The target is a TIGR01244 family phosphatase from Alphaproteobacteria.

Target sequence: MKIETVSHKYAVSGQIVPEDVRVIAQAGYKTIVCMRPDGEAADQPRFDDIARAASGFEVKAAYVPVSGSATRSQLMQFRDVCEHLPKPVLGYCNSGARATSIYRASR

Starting nanobody, numbered sequentially along the chain: QVQLQESGGGLVQAGGSLRLSCAASGYTPFINRMGWYRQAPGKEREFVAAIEFDGSTNYADSVKGRFTISRDNAKNTVYLQMNSLKPEDTAVYYCAARIIVGPLKDYWGQGTQVTVSS

Folding the sequences together gives this model.
Amino acid sequence: MKIETVSHKYAVSGQIVPEDVRVIAQAGYKTIVCMRPDGEAADQPRFDDIARAASGFEVKAAYVPVSGSATRSQLMQFRDVCEHLPKPVLGYCNSGARATSIYRASR
Amino acid sequence: QVQLQESGGGLVQAGGSLRLSCAASGYTPFINRMGWYRQAPGKEREFVAAIEFDGSTNYADSVKGRFTISRDNAKNTVYLQMNSLKPEDTAVYYCAARIIVGPLKDYWGQGTQVTVSS
């Protein structure tokens, strides 16, 4: 797992596994946002498994799935998450690219 | 947690109309999908209609053209306009919502009875 800082409130990574959530919480992240739709790959952890792991560490998990470019509705949902959930936020998708793009588009 | 309160059920003659409402409270900035399901005595709960945050809708074949779902995001309320009602529409109607935070699950209201007399 490789975390890339984008701002002091937001970082990104590629796909995570439930076991990564402990390390993410220990690093001080308060919210995880999944931008990868469930079912993109056969061996992909489901968002619900990440969310259950996150609840064990008092980390919020949110699901804002994006295939390709984010729609205006998805941008609004992402902004709501960042506005109302605790910071700092770790966004993830397959490579981190969607998570970076939606953040830059939401600014 | 999301709390859902249905209203607008009742007794109506066949061919008549009813409008159901469902107001949501709690976690309302995170509500994505809202919808209606129904359950008649001795039958399994079935999907009726759903509306996404962006306004896109989906309907069960049995209600297309007769039922219309809509939402007012400012009031966190979903509506089901039911026209041309038939006795087979008799059921308890349940509001459902999904939020984008935490493990994905549907939240359910207590239900409202709709009875269509012949």

All structures and binding effects described here are computed predictions, and none has been measured.

The first variant is Val101Ala, in the binder's CDR3, where the valine only grazes the target's Ala61, Ala62 and Leu85. The substitution is predicted to destabilize the complex greatly, and the starting design is kept. No reliable binding pose emerges. Alanine probably withdraws hydrophobic bulk that matters more than the valine's light contacts suggest.

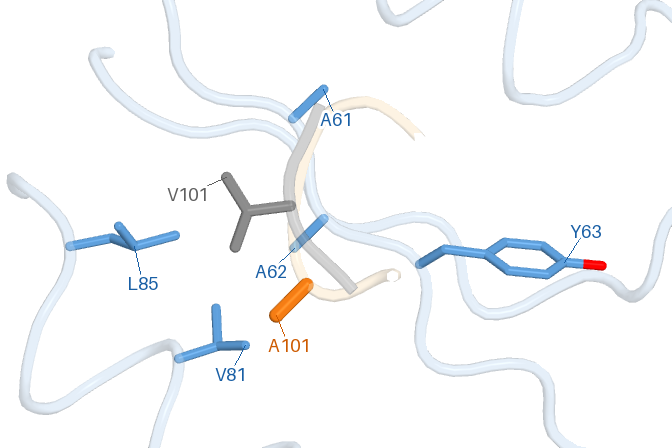
Val101Ala, overlaid on the earlier pose near Ala61, Ala62 and Leu85, with the old side chain gray, the new one orange and target residues blue. Only one of the repeated predictions is pictured each time, with dashes for its possible hydrogen bonds; the description keeps to bonds found in a majority of the models.

Asn32Leu replaces a CDR1 asparagine that hydrogen bonds to the target's Gln77. A large destabilization is predicted, and the binder can no longer be placed with confidence. Leucine's side chain cannot form hydrogen bonds, so it likely makes a poor partner for the glutamine's amide.

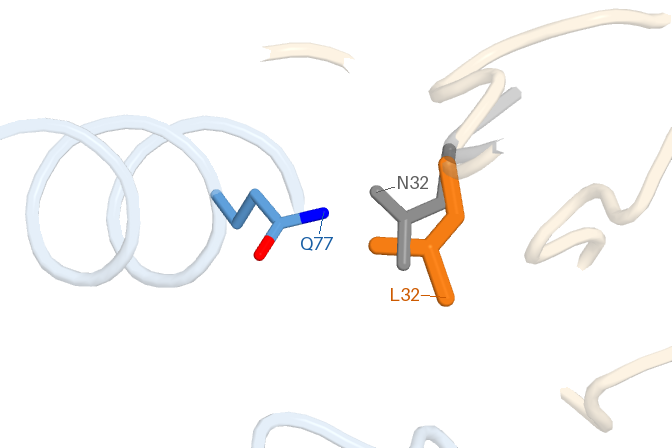
Asn32Leu, overlaid on the earlier pose beside the target's Gln77.

In CDR2, Phe53Trp enlarges a ring that just brushes the target's Ser73. This variant is predicted to destabilize the complex and is set aside. Its pose is uncertain, so the contacts offer no explanation, though the larger indole may be hard to fit against this helical surface.

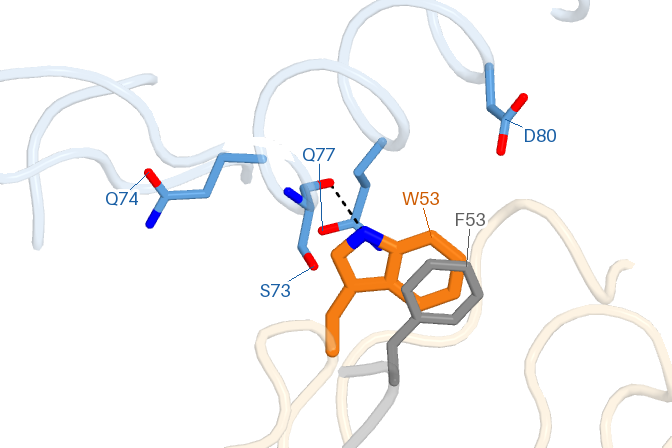
Phe53Trp with the target's Ser73, Gln74, Gln77 and Asp80.

Phe30Leu changes a CDR1 residue that rests against the target's His84 and Leu85. The substitution is predicted to stabilize the complex, making this the best design so far. Leu30 lies against the target's Asp80 and Val81 instead, while in CDR3 Ile100 gains contact with the target's Val81 and Val101 settles against its Leu85. The smaller side chain may let both loops sit closer to the helix.

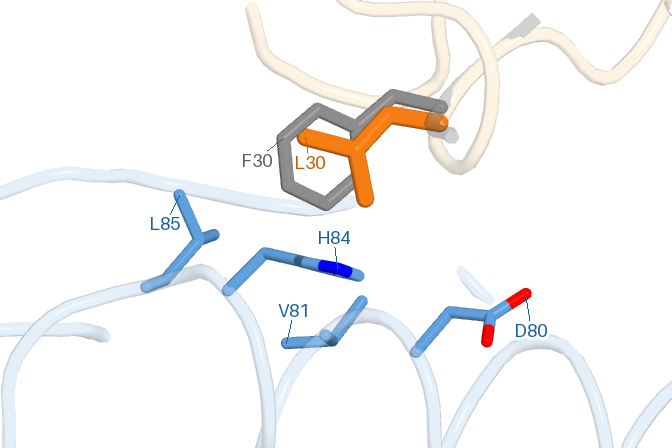
Phe30Leu with the target's Asp80, Val81, His84 and Leu85.

With Leu30 in place, Gly102Leu adds a side chain to a CDR3 residue whose backbone hydrogen bonds to the backbone of Ala61, in a target strand. The complex is predicted to be much less stable, and the glycine stays. No convincing pose is found. Backbone pairing requires a close approach, and leucine may either obstruct it or disfavor a loop conformation that glycine adopts easily.

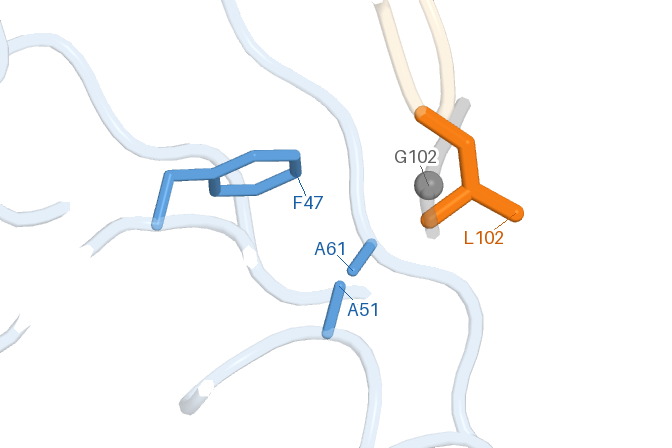
Gly102Leu with the target's Phe47, Ala51 and Ala61.

Next along CDR3, Pro103Ala removes a ring that sits against Ala51 in a target helix. This is predicted to destabilize the complex severely, leaving no dependable pose. Proline probably supplies both a small nonpolar contact and a backbone restraint that shapes the loop.

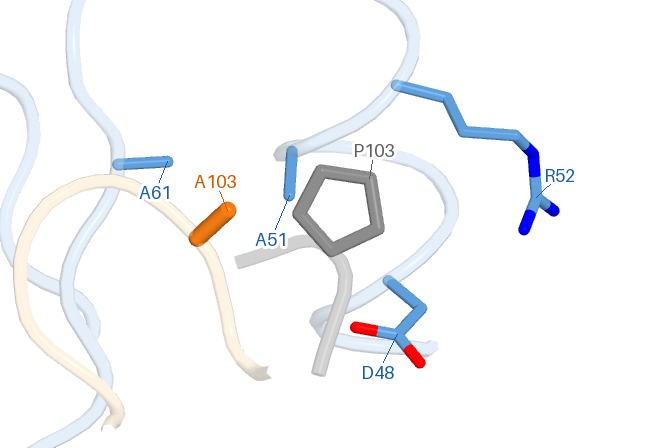
Pro103Ala, overlaid on the earlier pose near the target's Asp48, Ala51, Arg52 and Ala61.

Leu104Pro alters a CDR3 leucine that contacts the target's Phe47 and Asp48 and hydrogen bonds to Asp48 through its backbone. Strong destabilization is predicted, so the Phe30Leu variant remains the best design so far. The new pose is unreliable. Proline lacks a backbone NH and has little of leucine's reach, so it could forfeit both the hydrogen bond and the packing.

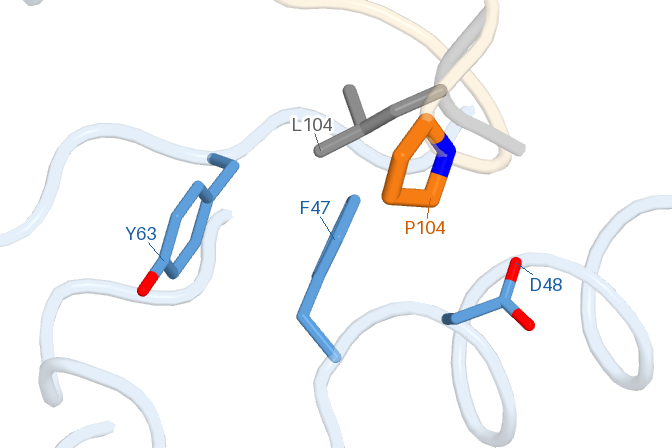
Leu104Pro with the target's Phe47, Asp48 and Tyr63.

Back in CDR1, Pro29His replaces a proline that leans on the target's His84. The variant is predicted to stabilize the complex, and His29 joins Leu30 in the best design so far. The histidine touches the same target residue, so the contacts alone do not explain the gain. A longer side chain may cover His84 better, or losing proline may let the loop relax.

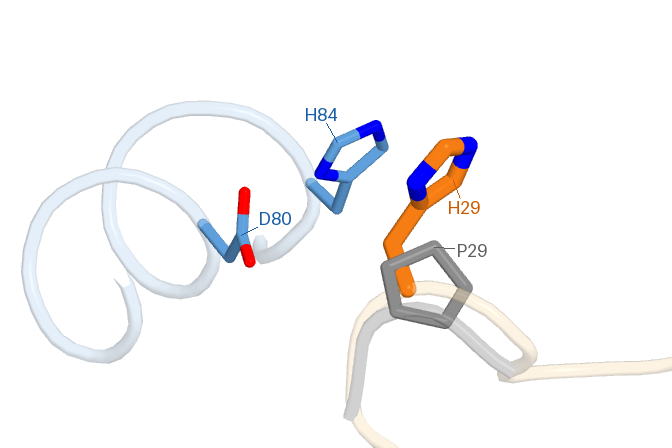
Pro29His with the target's Asp80 and His84.

Leu104Phe puts an aromatic ring in place of the binder's leucine, which now meets the target's Phe47, Asp48 and Tyr63 and retains its backbone bond to Asp48. The prediction is a less stable complex, and leucine is kept. Phenylalanine preserves those local interactions, but in CDR1 Tyr27 loses a hydrogen bond to the target's Lys60, and Leu30 parts from the target's Asp80 and Val81. The ring may shift the whole binder enough to loosen distant contacts.

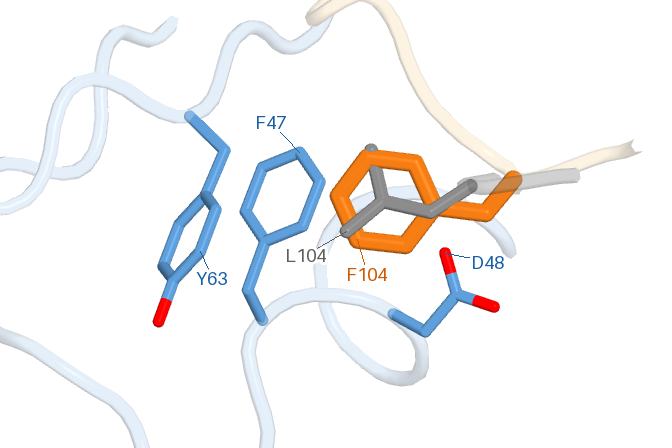
Leu104Phe with the target's Phe47, Asp48 and Tyr63.

Tyr27Gln changes the CDR1 tyrosine that hydrogen bonds to the target's Lys60. It is predicted to destabilize the complex by a wide margin and is dropped. No trustworthy pose results. Glutamine can also accept a hydrogen bond, but it is shorter and more flexible, which suggests that tyrosine's reach and rigid ring matter.

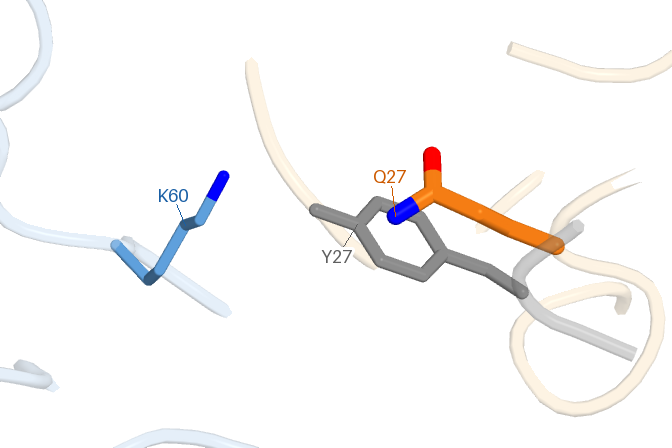
Tyr27Gln beside the target's Lys60.

Phe53Ile swaps out the CDR2 ring, which in the best design so far lies across the target's Ser73, Met76 and Gln77. A large loss of stability is predicted. Isoleucine still reaches Met76 and Gln77 but misses Ser73, and the binder also loses Tyr27's bond to the target's Lys60 and Leu30's contact with its Val81. Since tryptophan fared poorly too, albeit in an earlier design, this patch seems to suit a flat ring of phenylalanine's size.

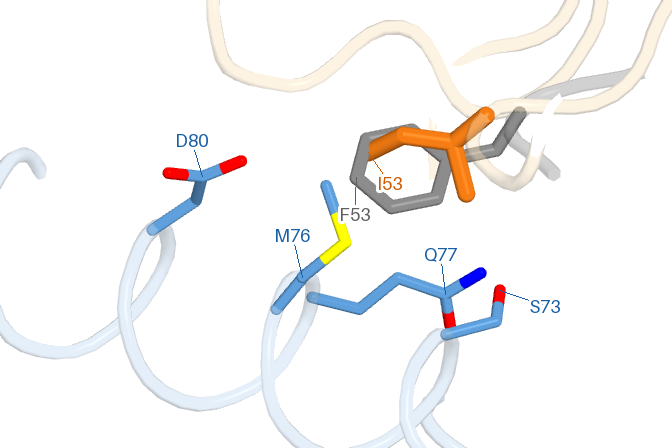
Phe53Ile with the target's Ser73, Met76, Gln77 and Asp80.

Leu104His brings a polar ring to the CDR3 position that contacts the target's Phe47, Asp48 and Tyr63. This substitution is predicted to destabilize the complex. Histidine keeps those contacts and the backbone bond to Asp48, yet the binder's Tyr27 again lets go of the target's Lys60, and Leu30 leaves the target's Val81. The resemblance to phenylalanine suggests that a flat ring here seats the binder less well than leucine's branched chain.

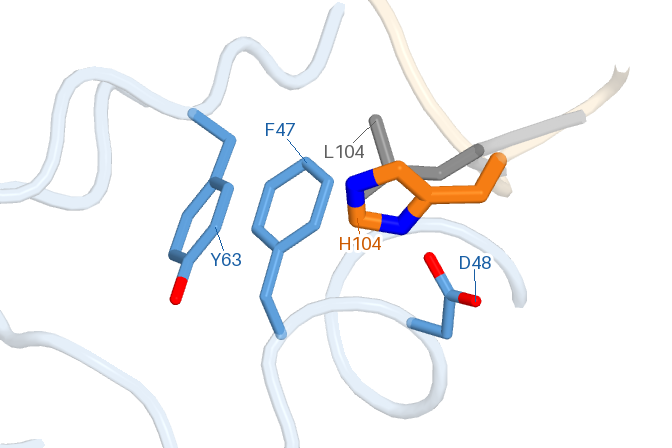
Leu104His with the target's Phe47, Asp48 and Tyr63.

In Asp54Pro, the residue replaced is a CDR2 aspartate in only glancing contact with the target's Ser73. The complex is predicted to be greatly destabilized, with no well-defined pose. So faint a contact hardly accounts for this, and proline may instead distort the turn that positions the binder's Phe53.

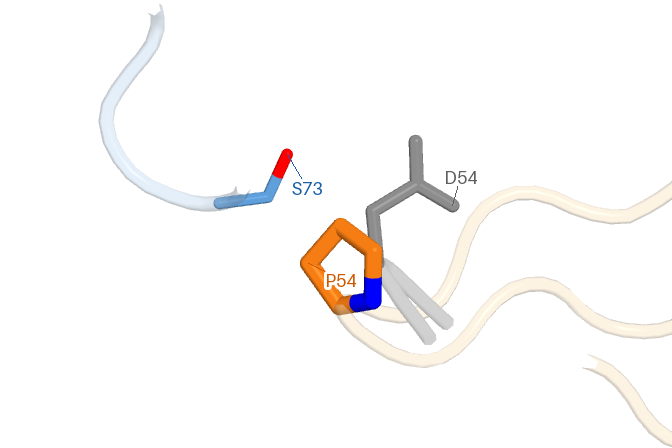
Asp54Pro beside the target's Ser73.

His29Lys revisits the CDR1 position that rests on the target's His84. Predicted stability is essentially unchanged, and His29 is retained. Lysine lies against His84 as well, so a ring appears unnecessary. Either residue could offer more reach or backbone freedom than the original proline.

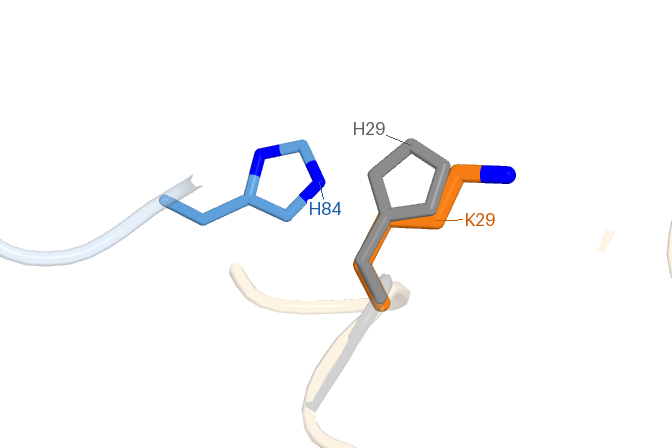
His29Lys beside the target's His84.

Asn32Asp gives a negative charge to the CDR1 residue that hydrogen bonds to the target's Gln77. The change is predicted to destabilize the complex and is not carried forward. Aspartate keeps the hydrogen bond, so the cost may lie in partly burying a charge, perhaps near the target's Asp80. Together with the leucine result, this points to a preference for a neutral polar side chain.

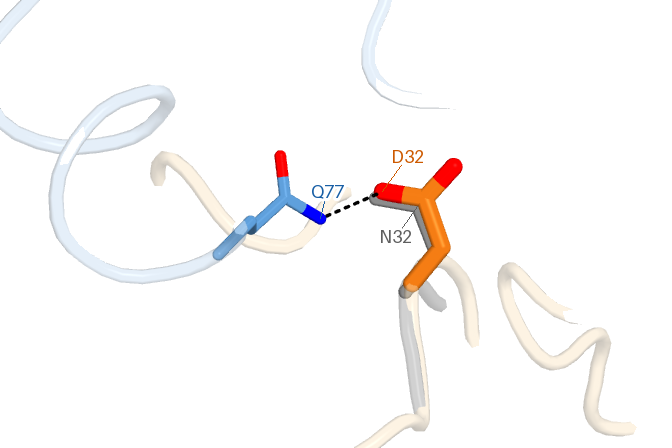
Asn32Asp beside the target's Gln77.

Leu104Asn places a small amide where the binder's leucine contacts the target's Phe47, Asp48 and Tyr63. Here the predicted destabilization is large, and the pose cannot be trusted. Asparagine probably offers too little nonpolar surface to the two aromatic residues. The bulkier rings tried at this position cost less than asparagine or proline, but none matches leucine.

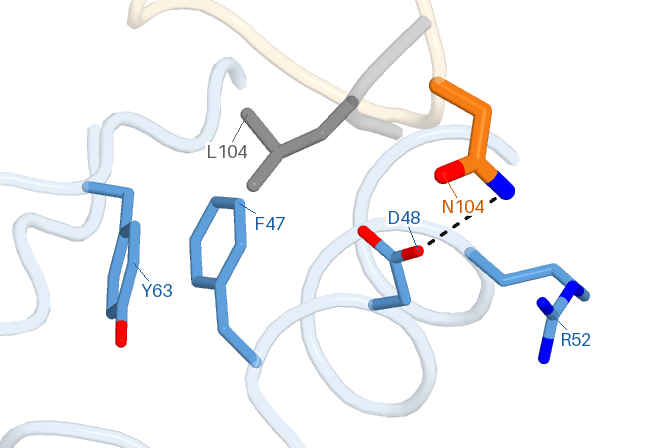
Leu104Asn with the target's Phe47, Asp48, Arg52 and Tyr63.

Val101Leu lengthens the CDR3 side chain that now sits against the target's Leu85. The substitution is predicted to stabilize the complex and is adopted. Leu101 keeps that contact and also reaches the target's Lys60, although the binder's Leu30 gives up its contact with the target's Asp80. Leucine likely fills the space between Leu85 and the lysine's aliphatic stem, in keeping with the predicted cost of shrinking this residue to alanine.

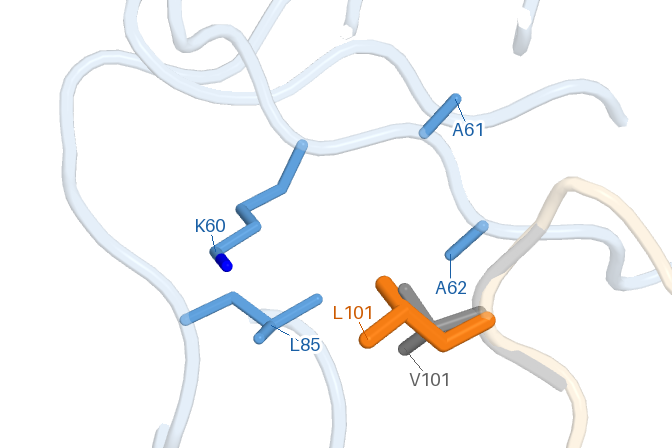
Val101Leu with the target's Lys60, Ala61, Ala62 and Leu85.

The best design overall combines Pro29His, Phe30Leu and Val101Leu. It is predicted to form a much more stable complex than the starting nanobody, with moderate confidence in the modelled interface.

Final sequence: QVQLQESGGGLVQAGGSLRLSCAASGYTHLINRMGWYRQAPGKEREFVAAIEFDGSTNYADSVKGRFTISRDNAKNTVYLQMNSLKPEDTAVYYCAARIILGPLKDYWGQGTQVTVSS

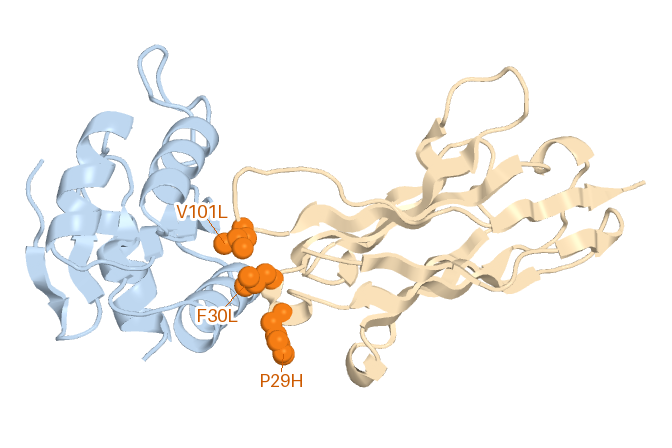
The whole final complex, with the target pale blue, the binder pale orange and the side chains that differ from the start as orange spheres.

On this target, the predictions favor a CDR3 that pairs with an exposed strand, the backbones of binder Ile100 and Gly102 bonding to those of target Tyr63 and Ala61. Around that pairing they favor leucine at binder position 101 against the target's Lys60 and Leu85, glycine at 102, proline at 103 against its Ala51 and Arg52, and leucine at 104 against its Phe47, Asp48 and Tyr63, with a backbone bond to Asp48.

In the other loops, they favor tyrosine at binder position 27 for the target's Lys60, histidine or lysine at 29 for its His84, and phenylalanine at 53 across its Ser73, Met76 and Gln77. Leucine is preferred to phenylalanine at 30, where it ends up against the target's Leu85. Neutral asparagine is preferred at 32, although its bond to the target's Gln77 is not seen in the final model.

The predictions argue against shrinking binder residues 27, 101 or 103, crowding 102, putting proline at 54 or 104, placing a ring or a small polar group at 104, giving 53 a larger ring or a branched chain, and making 32 hydrophobic or negatively charged.